Mutations in a minibinder against a DUF306 domain-containing protein

The target is a DUF306 domain-containing protein from Sphingomonas sanxanigenens.

Target sequence: MTILLILAGCAAPPASQPTSPPPPPPTADAAGLTGIWAIKAIDNQPLEGAPATIAFAGDRVSGTTGCNRFNGSFQLAGDRLTIGALGTTRMACPPPLMQRETVLLARFAAPLAVSGGAAGTLTLTGTGGETVLLERQ

Starting binder sequence: SAEEVIIVLMDFQFNDPDSEPLFQLLIDLYKIPKFQKFLLKKIKEAGSPEKAAKELYEKYKDVPEEELEKEFKKYEEN

Predicted structure:
């Protein structure tokens, strides 16, 4: 009877923080998040074709993927953005826009961290490091 | 409040898929203080940002883009 013990390798976590200074996060009252934002990039890839937007005000979120419009509610706790179930229109669009819409709606359905960047920008970051870049309109 | 102004724009965009030219005009104007005062007045008169958005949409939904630009040109001057 042979018992094989597999020792879990301890990979050292990265020891250092990024060297860049952190931009100021949005406040808990969502004053920094409040606004109308162009969706400029997904995973550092600039959007092409029809413009996409997302807007936040009060506890409401709405916008367009460039194909369908969406609306719903959101909560912001510190930098943690949670978007509730979205109502959407159901237009059919060319495949690149439908693919973009699928990606965006999936990102919005999952937990997001909000961080600032250059003036007038915010980044929404998923738990796997996926990003959506916003530019204030 | 600035939040209420943004809600007017959000409701305007959601209510009409064919209103994109008017929505873009509102995007160009909503940060201008004179236009914010106009929208805040409409919100107060209507009783809510949502009602104000609906009233503005109904008033302008059939107005050609050129006439909309003339109507709102006065807010572009400081």
């Amino acid at each position: 009877m042979t018992i094989l013990l597999i020792l879990a390798g301890c990979a050292a976590p990265p020891a250092s923080q990024p060297t860049s200074p952190p931009p100021p996060p949005p406040t808990a009252d969502a004053a920094g998040l409040t606004g109308i934002w162009a969706i400029k990039a997904i995973d550092n890839q600039p959007l092409e074709g029809a413009p996409a937007t997302i807007a936040f005000a009060g506890d409401r979120v709405s916008g367009t993927t460039g194909c369908n419009r969406f609306n719903g509610s959101f909560q912001l706790a510190g930098d943690r953005l949670t978007i509730g179930a979205l109502g959407t229109t159901r237009m059919a669009c060319p495949p690149p826009l439908m693919q973009r819409e699928t990606v965006l709606l999936a990102r919005f359905a999952a937990p997001l961290a909000v961080s600032g960047g250059a003036a007038g920008t915010l980044t929404l970051t998923g738990t796997g490091g996926e990003t959506v870049l916003l530019e204030r309109q | 409040s600035a939040e209420e102004v943004i809600i007017v724009l959000m409701d305007f965009q959601f209510n009409d898929p064919d209103s994109e030219p008017l929505f873009q005009l509102l995007i160009d104007l909503y940060k201008i203080p004179k236009f914010q005062k106009f929208l805040l007045k409409k919100i107060k008169e209507a009783g809510s940002p949502e009602k104000a958005a609906k009233e503005l949409y109904e008033k302008y939904k059939d107005v050609p883009e050129e006439e909309l630009e003339k109507e709102f040109k006065k807010y572009e001057e400081n």

All structures and binding effects described here come from computation rather than experiment.

The first design, Ile6→Val/Tyr30→Ile, leaves predicted affinity about unchanged. In the binder's first helix, Ile6 rests against target Gly35, Ile36 and Ala57, and the shorter valine no longer reaches Ile36. Tyr30, in the second helix, also loses its contact with Ile36 on becoming isoleucine. Binder Phe23 now meets that hydrophobic side chain, which may compensate. The starting binder remains the template, the best design so far and the basis for further mutations.

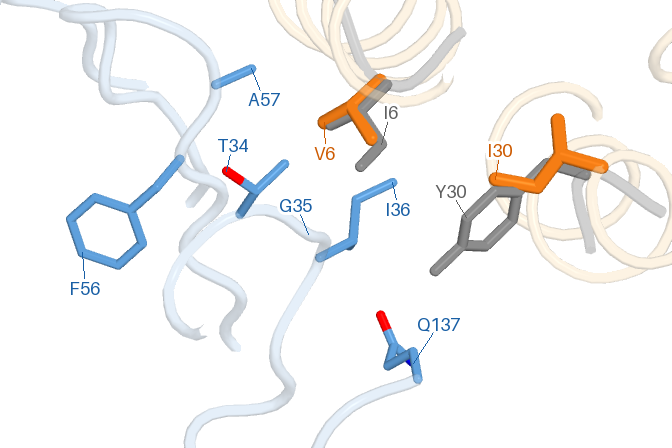
Ile6→Val/Tyr30→Ile near target Gly35, Ile36 and Ala57, with old side chains gray, new ones orange and target residues blue. Throughout, dashed lines are the polar contacts of just the one model drawn; the text follows the consensus of the predictions, so the two can differ.

Gln13→Leu/Gln36→Glu is a much poorer predicted binder. Gln13, in the first helix, hydrogen-bonds to target Thr53, which a leucine side chain cannot do. Binder Gln36, in the third helix, has no consistent target contact. The lost bond is a plausible cause, but the variant cannot be placed reliably on the target.

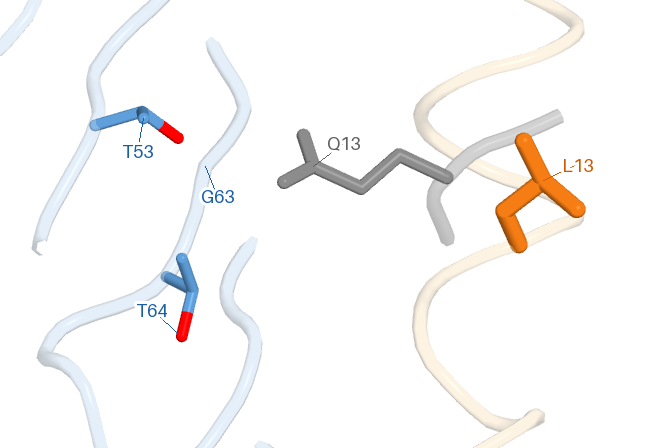
Gln13→Leu, laid onto the template's pose, with target Thr53, Gly63 and Thr64.

Met10→Phe/Tyr30→Val brings a large predicted loss and leaves the binding mode uncertain. Met10, in the first helix, lies across target strand residues Ala55 to Ala57 and Arg60 to Ser62. A rigid ring may fit this surface less well than flexible methionine, while valine at binder position 30 probably falls short of target Ile36.

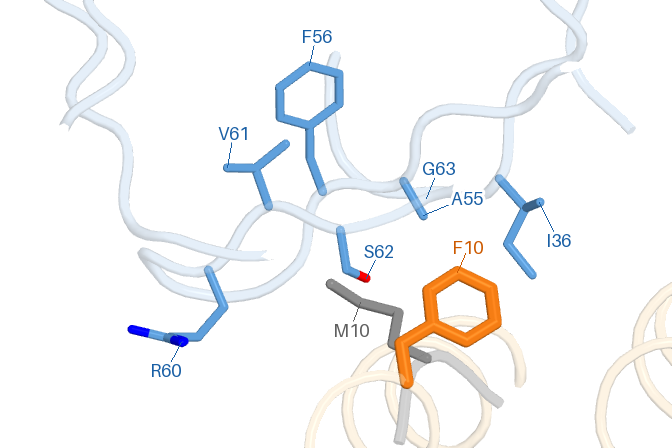
Met10→Phe with target Ala55, Phe56, Arg60, Val61 and Ser62.

Asp11→Pro/Gln13→His is computed to be strongly unfavorable. Binder Asp11 forms a salt bridge with target Arg60; proline removes the charge and is likely to distort the first helix. Histidine may also miss the bond that Gln13 makes to target Thr53. No dependable structure of the complex emerges.

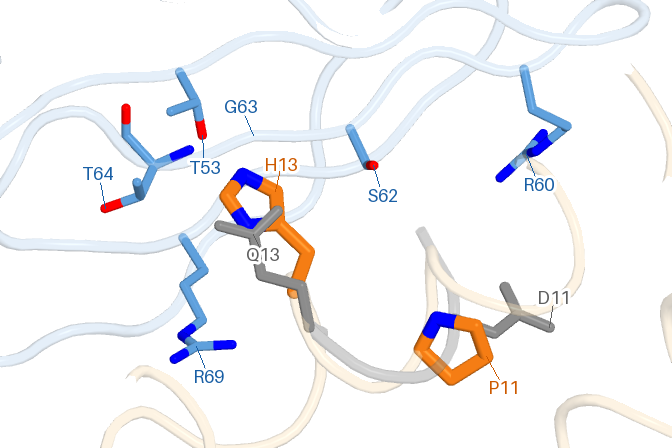
Asp11→Pro/Gln13→His with target Thr53, Arg60, Ser62 and Arg69.

With Ile32→Glu/Lys51→Asn, predicted affinity is far lower and the binder has no well-defined placement. Neither Ile32, in a binder loop, nor Lys51, in the fourth helix, makes a lasting target contact, so the interface offers no explanation. Replacing hydrophobic isoleucine with a charge might disturb the binder's own fold.

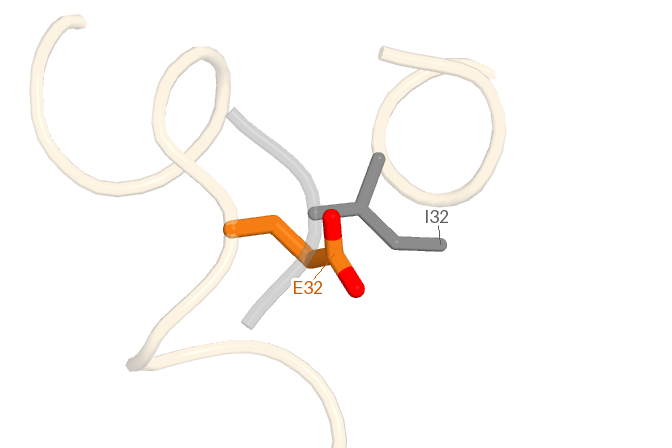
Ile32→Glu, with no target residue close enough to be drawn.

Glu3→Arg/Ile6→Val also gives a large predicted loss, with an unresolved binding mode. Early in the first helix, Glu3 touches target Ala57 and hydrogen-bonds to the backbone of Gly58. Since Val6 is tolerated in the first design, suspicion falls on the longer, oppositely charged Arg3, although it is not tested alone.

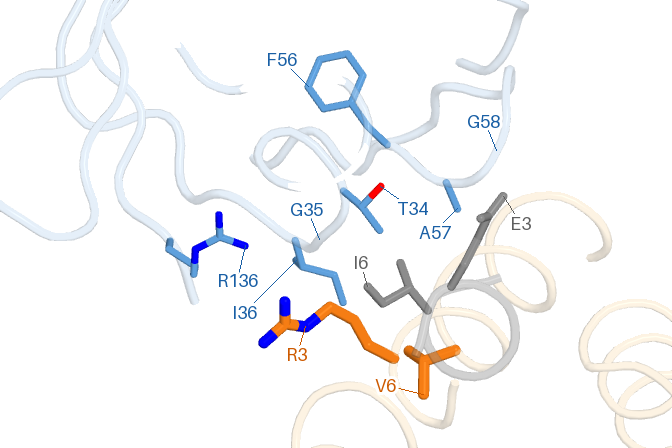
Glu3→Arg/Ile6→Val with target Ile36, Ala57, Gly58 and Arg136.

Ile7→Met/Ile27→Tyr is a far poorer predicted binder, and its position on the target is uncertain. Ile7, in the first helix, only grazes target Ala57 and Arg60, whereas Ile27, in the second, sits against target Ile36 and Gln137. A bulky tyrosine with a polar tip could crowd that contact.

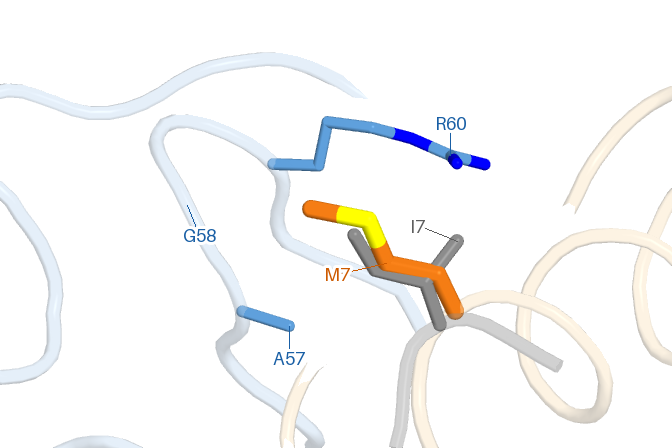
Ile7→Met with target Ala57, Gly58 and Arg60.

For Glu3→Gln/Gln13→Glu, predicted affinity is much lower. Both mutations preserve size but alter charge and hydrogen bonding, at binder residues that bond to target Gly58 and Thr53, respectively. Glutamate, for instance, cannot donate a hydrogen bond as glutamine can. The modelled complex is too uncertain to show which contact suffers.

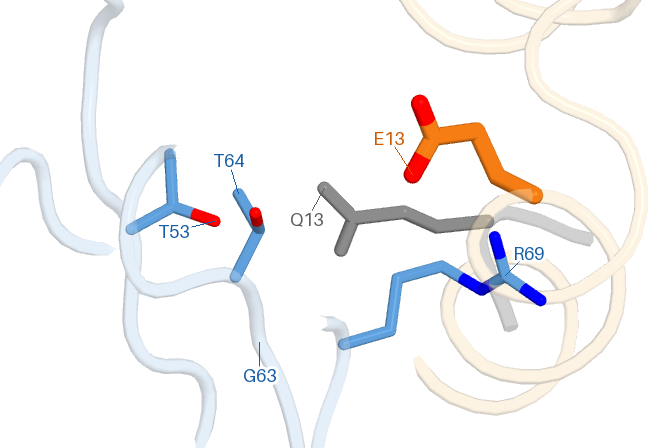
Gln13→Glu, laid onto the template's pose, with target Thr53, Gly63, Thr64 and Arg69.

Leu29→Phe/Glu50→Asp produces a large predicted gain and becomes the template. Position 29, in the second helix, has no regular target contact before or after. In the fourth helix, the shorter Asp50 gives up the salt bridge that Glu50 makes with target Arg60, so that bridge appears dispensable. The contacts do not explain the gain; better packing within the binder is one possibility.

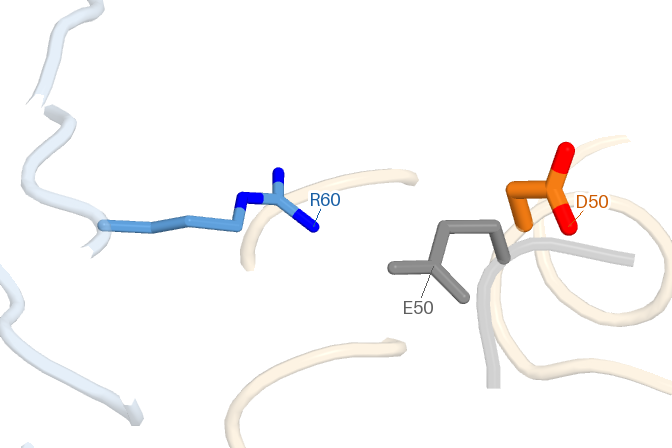
Glu50→Asp with target Arg60.

On this new template, Ile7→Trp/Asp11→Tyr is computed to be highly unfavorable and yields no reliable arrangement of the two proteins. Binder Ile7 contacts target Ala57, and Asp11 supplies the remaining salt bridge to target Arg60. The mutations remove that negative charge and put large rings on successive helical turns, either of which could be costly.

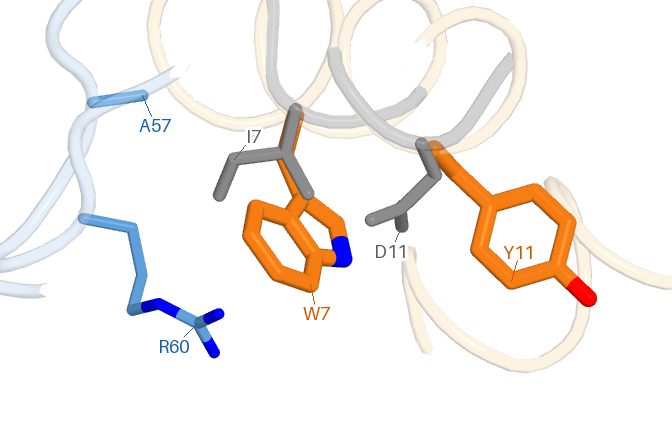
Ile7→Trp/Asp11→Tyr with target Ala57 and Arg60.

Asp11→Asn/Gln24→Val has a much lower predicted affinity. Neutral Asn11 merely brushes target Arg60, and Val24, in the second helix, loses the marginal contact of Gln24 with target Thr53. Binder Met10 also loses touch with target Phe56. Binder Asp50 now pairs with Arg60 without rescuing the design, suggesting that the charge is more useful at position 11.

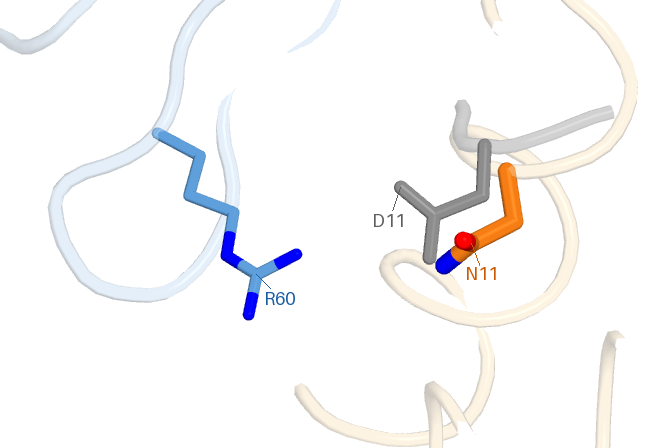
Asp11→Asn with target Arg60.

Ile7→Tyr/Lys31→Ile results in a large predicted loss. Tyr7 keeps the contact with target Ala57 and extends to Arg60. In the loop after the second helix, however, Lys31 lies against target Gln137 and hydrogen-bonds to its backbone, and isoleucine does neither. Binder Pro17 also parts from target Arg69. These losses may outweigh the added contact.

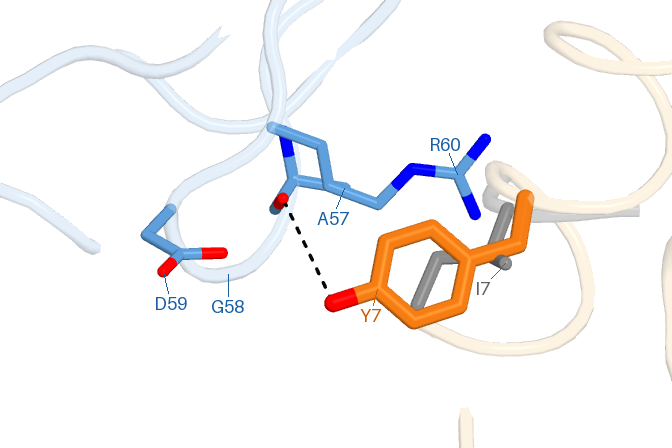
Ile7→Tyr with target Ala57, Gly58, Asp59 and Arg60.

Ile7→Ala/Ile27→Tyr is a much poorer predicted binder, with no clear binding mode. Alanine offers less surface to target Ala57, and tyrosine again replaces the binder isoleucine that meets target Ile36 and Gln137. Both designs containing Tyr27 fare badly, which suggests a poor fit there, though both also alter position 7.

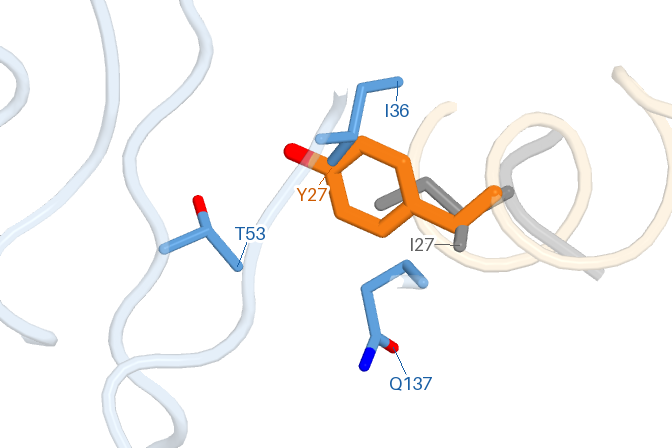
Ile27→Tyr, laid onto the template's pose, with target Ile36, Thr53 and Gln137.

Leu9→Met/Gln13→Glu is computed to be very unfavorable, and its placement is again doubtful. Leu9, in the first helix, helps cover target Ile36. In this template, Gln13 lies against target Gly63 and makes a backbone hydrogen bond with Arg69. A second large loss with Glu13 hints that a charge is unwelcome here, but methionine's different shape may contribute.

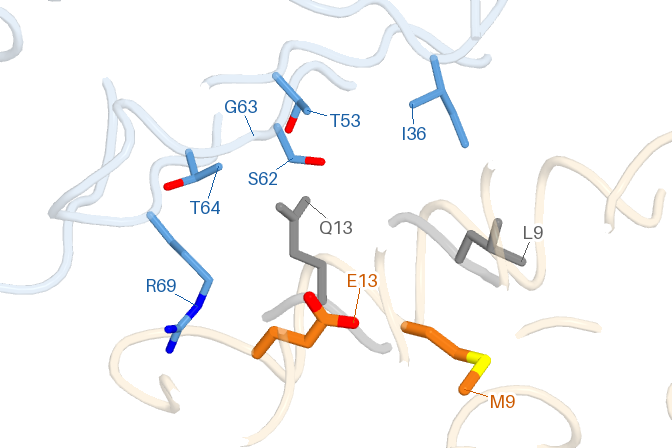
Leu9→Met/Gln13→Glu, laid onto the template's pose, with target Ile36, Thr53, Gly63 and Arg69.

Ile7→Tyr/Asp16→Phe is a better predicted binder and is adopted as the template. Tyr7 again spans target Ala57 and Arg60, where an aromatic ring suits the long, cationic side chain. In the loop after the first helix, Phe16 loses the faint contact of Asp16 with target Arg69, while binder Phe14 gains target Thr89. Binder Glu3 gives up its Ala57 contact and Gly58 hydrogen bond, and Ile6 leaves target Gly35. Neither mutation can be credited alone, but Tyr7 is evidently acceptable, which points toward Lys31→Ile as the cause of the earlier loss.

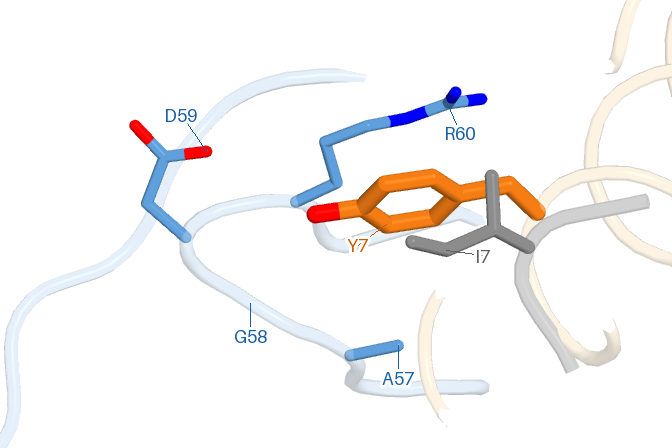
Ile7→Tyr with target Ala57, Gly58, Asp59 and Arg60.

Ile6→Leu/Phe14→Met is computed to be about neutral and is not retained. Leu6 adds target Gly35 to the Ile36 and Ala57 contacts of Ile6, while binder Tyr30 loses Ile36. At the end of the first helix, Phe14 covers target Arg69, Phe70, Asn71 and Thr89, and makes a backbone hydrogen bond with Arg69. Met14 keeps that bond and the Arg69 contact, exchanging the rest for Ser62, so another sizeable hydrophobic residue seems able to serve.

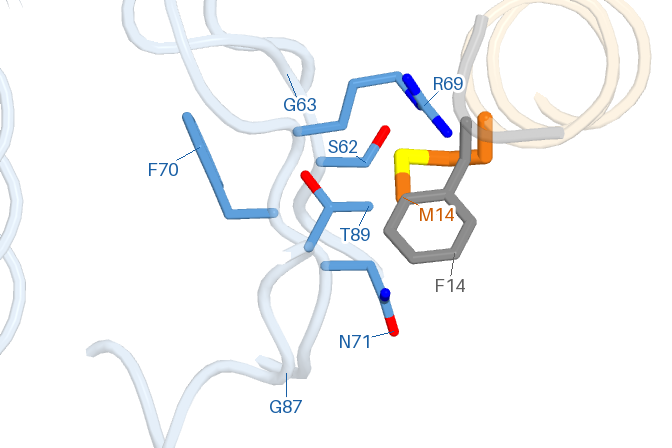
Phe14→Met with target Ser62, Arg69, Phe70, Asn71 and Thr89.

Asp11→Thr/Phe14→Lys leads to a large predicted loss. Thr11 scarcely reaches target Arg60, and the salt bridge disappears. Lys14 retains only target Asn71 and loses the backbone bond to Arg69, whose positive charge may repel it. Binder Glu3 regains its former contacts and Tyr7 hydrogen-bonds to the backbone of target Ala57, but these do not compensate.

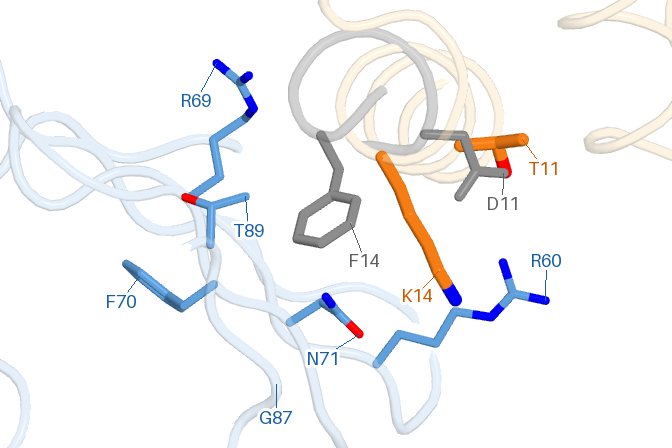
Asp11→Thr/Phe14→Lys with target Arg60, Arg69, Phe70 and Asn71.

With Met10→Ile/Gln13→Tyr, predicted affinity is far lower and no trustworthy complex is obtained. Branched isoleucine may lack the reach of Met10 across the target strands. Tyrosine may be too large for the place where Gln13 bonds to target Thr53 and rests on Gly63.

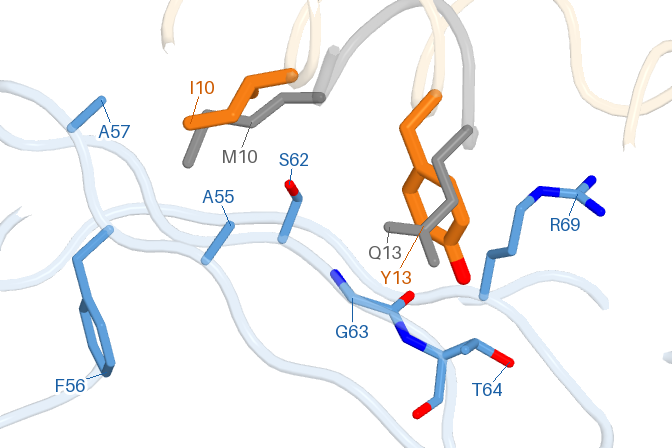
Met10→Ile/Gln13→Tyr with target Ala55, Phe56, Ser62 and Gly63.

The best design overall carries Ile7→Tyr/Asp16→Phe/Leu29→Phe/Glu50→Asp. It is a far better predicted binder than the starting sequence, and its interface is modelled with confidence.

Final binder sequence: SAEEVIYVLMDFQFNFPDSEPLFQLLIDFYKIPKFQKFLLKKIKEAGSPDKAAKELYEKYKDVPEEELEKEFKKYEEN

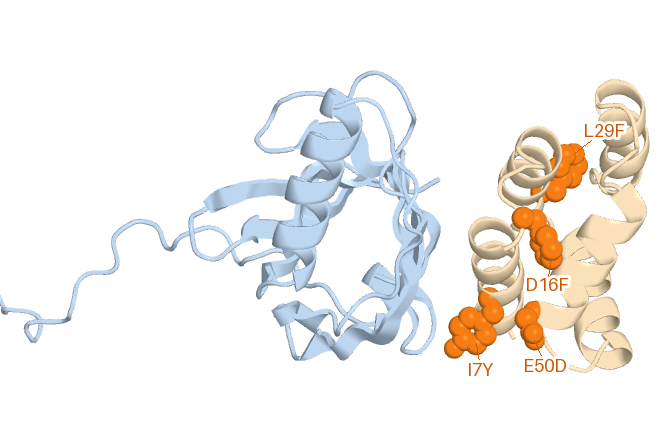
The final complex, with the target pale blue, the binder pale orange and side chains that differ from the start as orange spheres.

Against this target, the predictions favor a first helix with flexible, hydrophobic Met10 across the strands bearing Ala55 and Ser62, acidic Asp11 paired with target Arg60, and neutral, polar Gln13 beside target Thr53 and Gly63. Binder position 14 suits phenylalanine or methionine against target Arg69, and position 7 accommodates tyrosine over target Ala57 and Arg60. Target Ile36 calls for hydrophobic cover, provided by binder Ile6, Leu9, Ile27 and Tyr30, with some latitude at positions 6 and 30. Binder Lys31 adds a hydrogen bond to the backbone of target Gln137. Phe16, Phe29 and Asp50 accompany the predicted gains without stable target contacts of their own.

The predictions argue against removing the charge at binder position 11, replacing Met10, Gln13 or Lys31, or introducing Arg3, Lys14, Tyr27 or Glu32. Because every design combines two mutations, these preferences remain inferences, and they are best supported where losses recur, as at positions 11 and 13.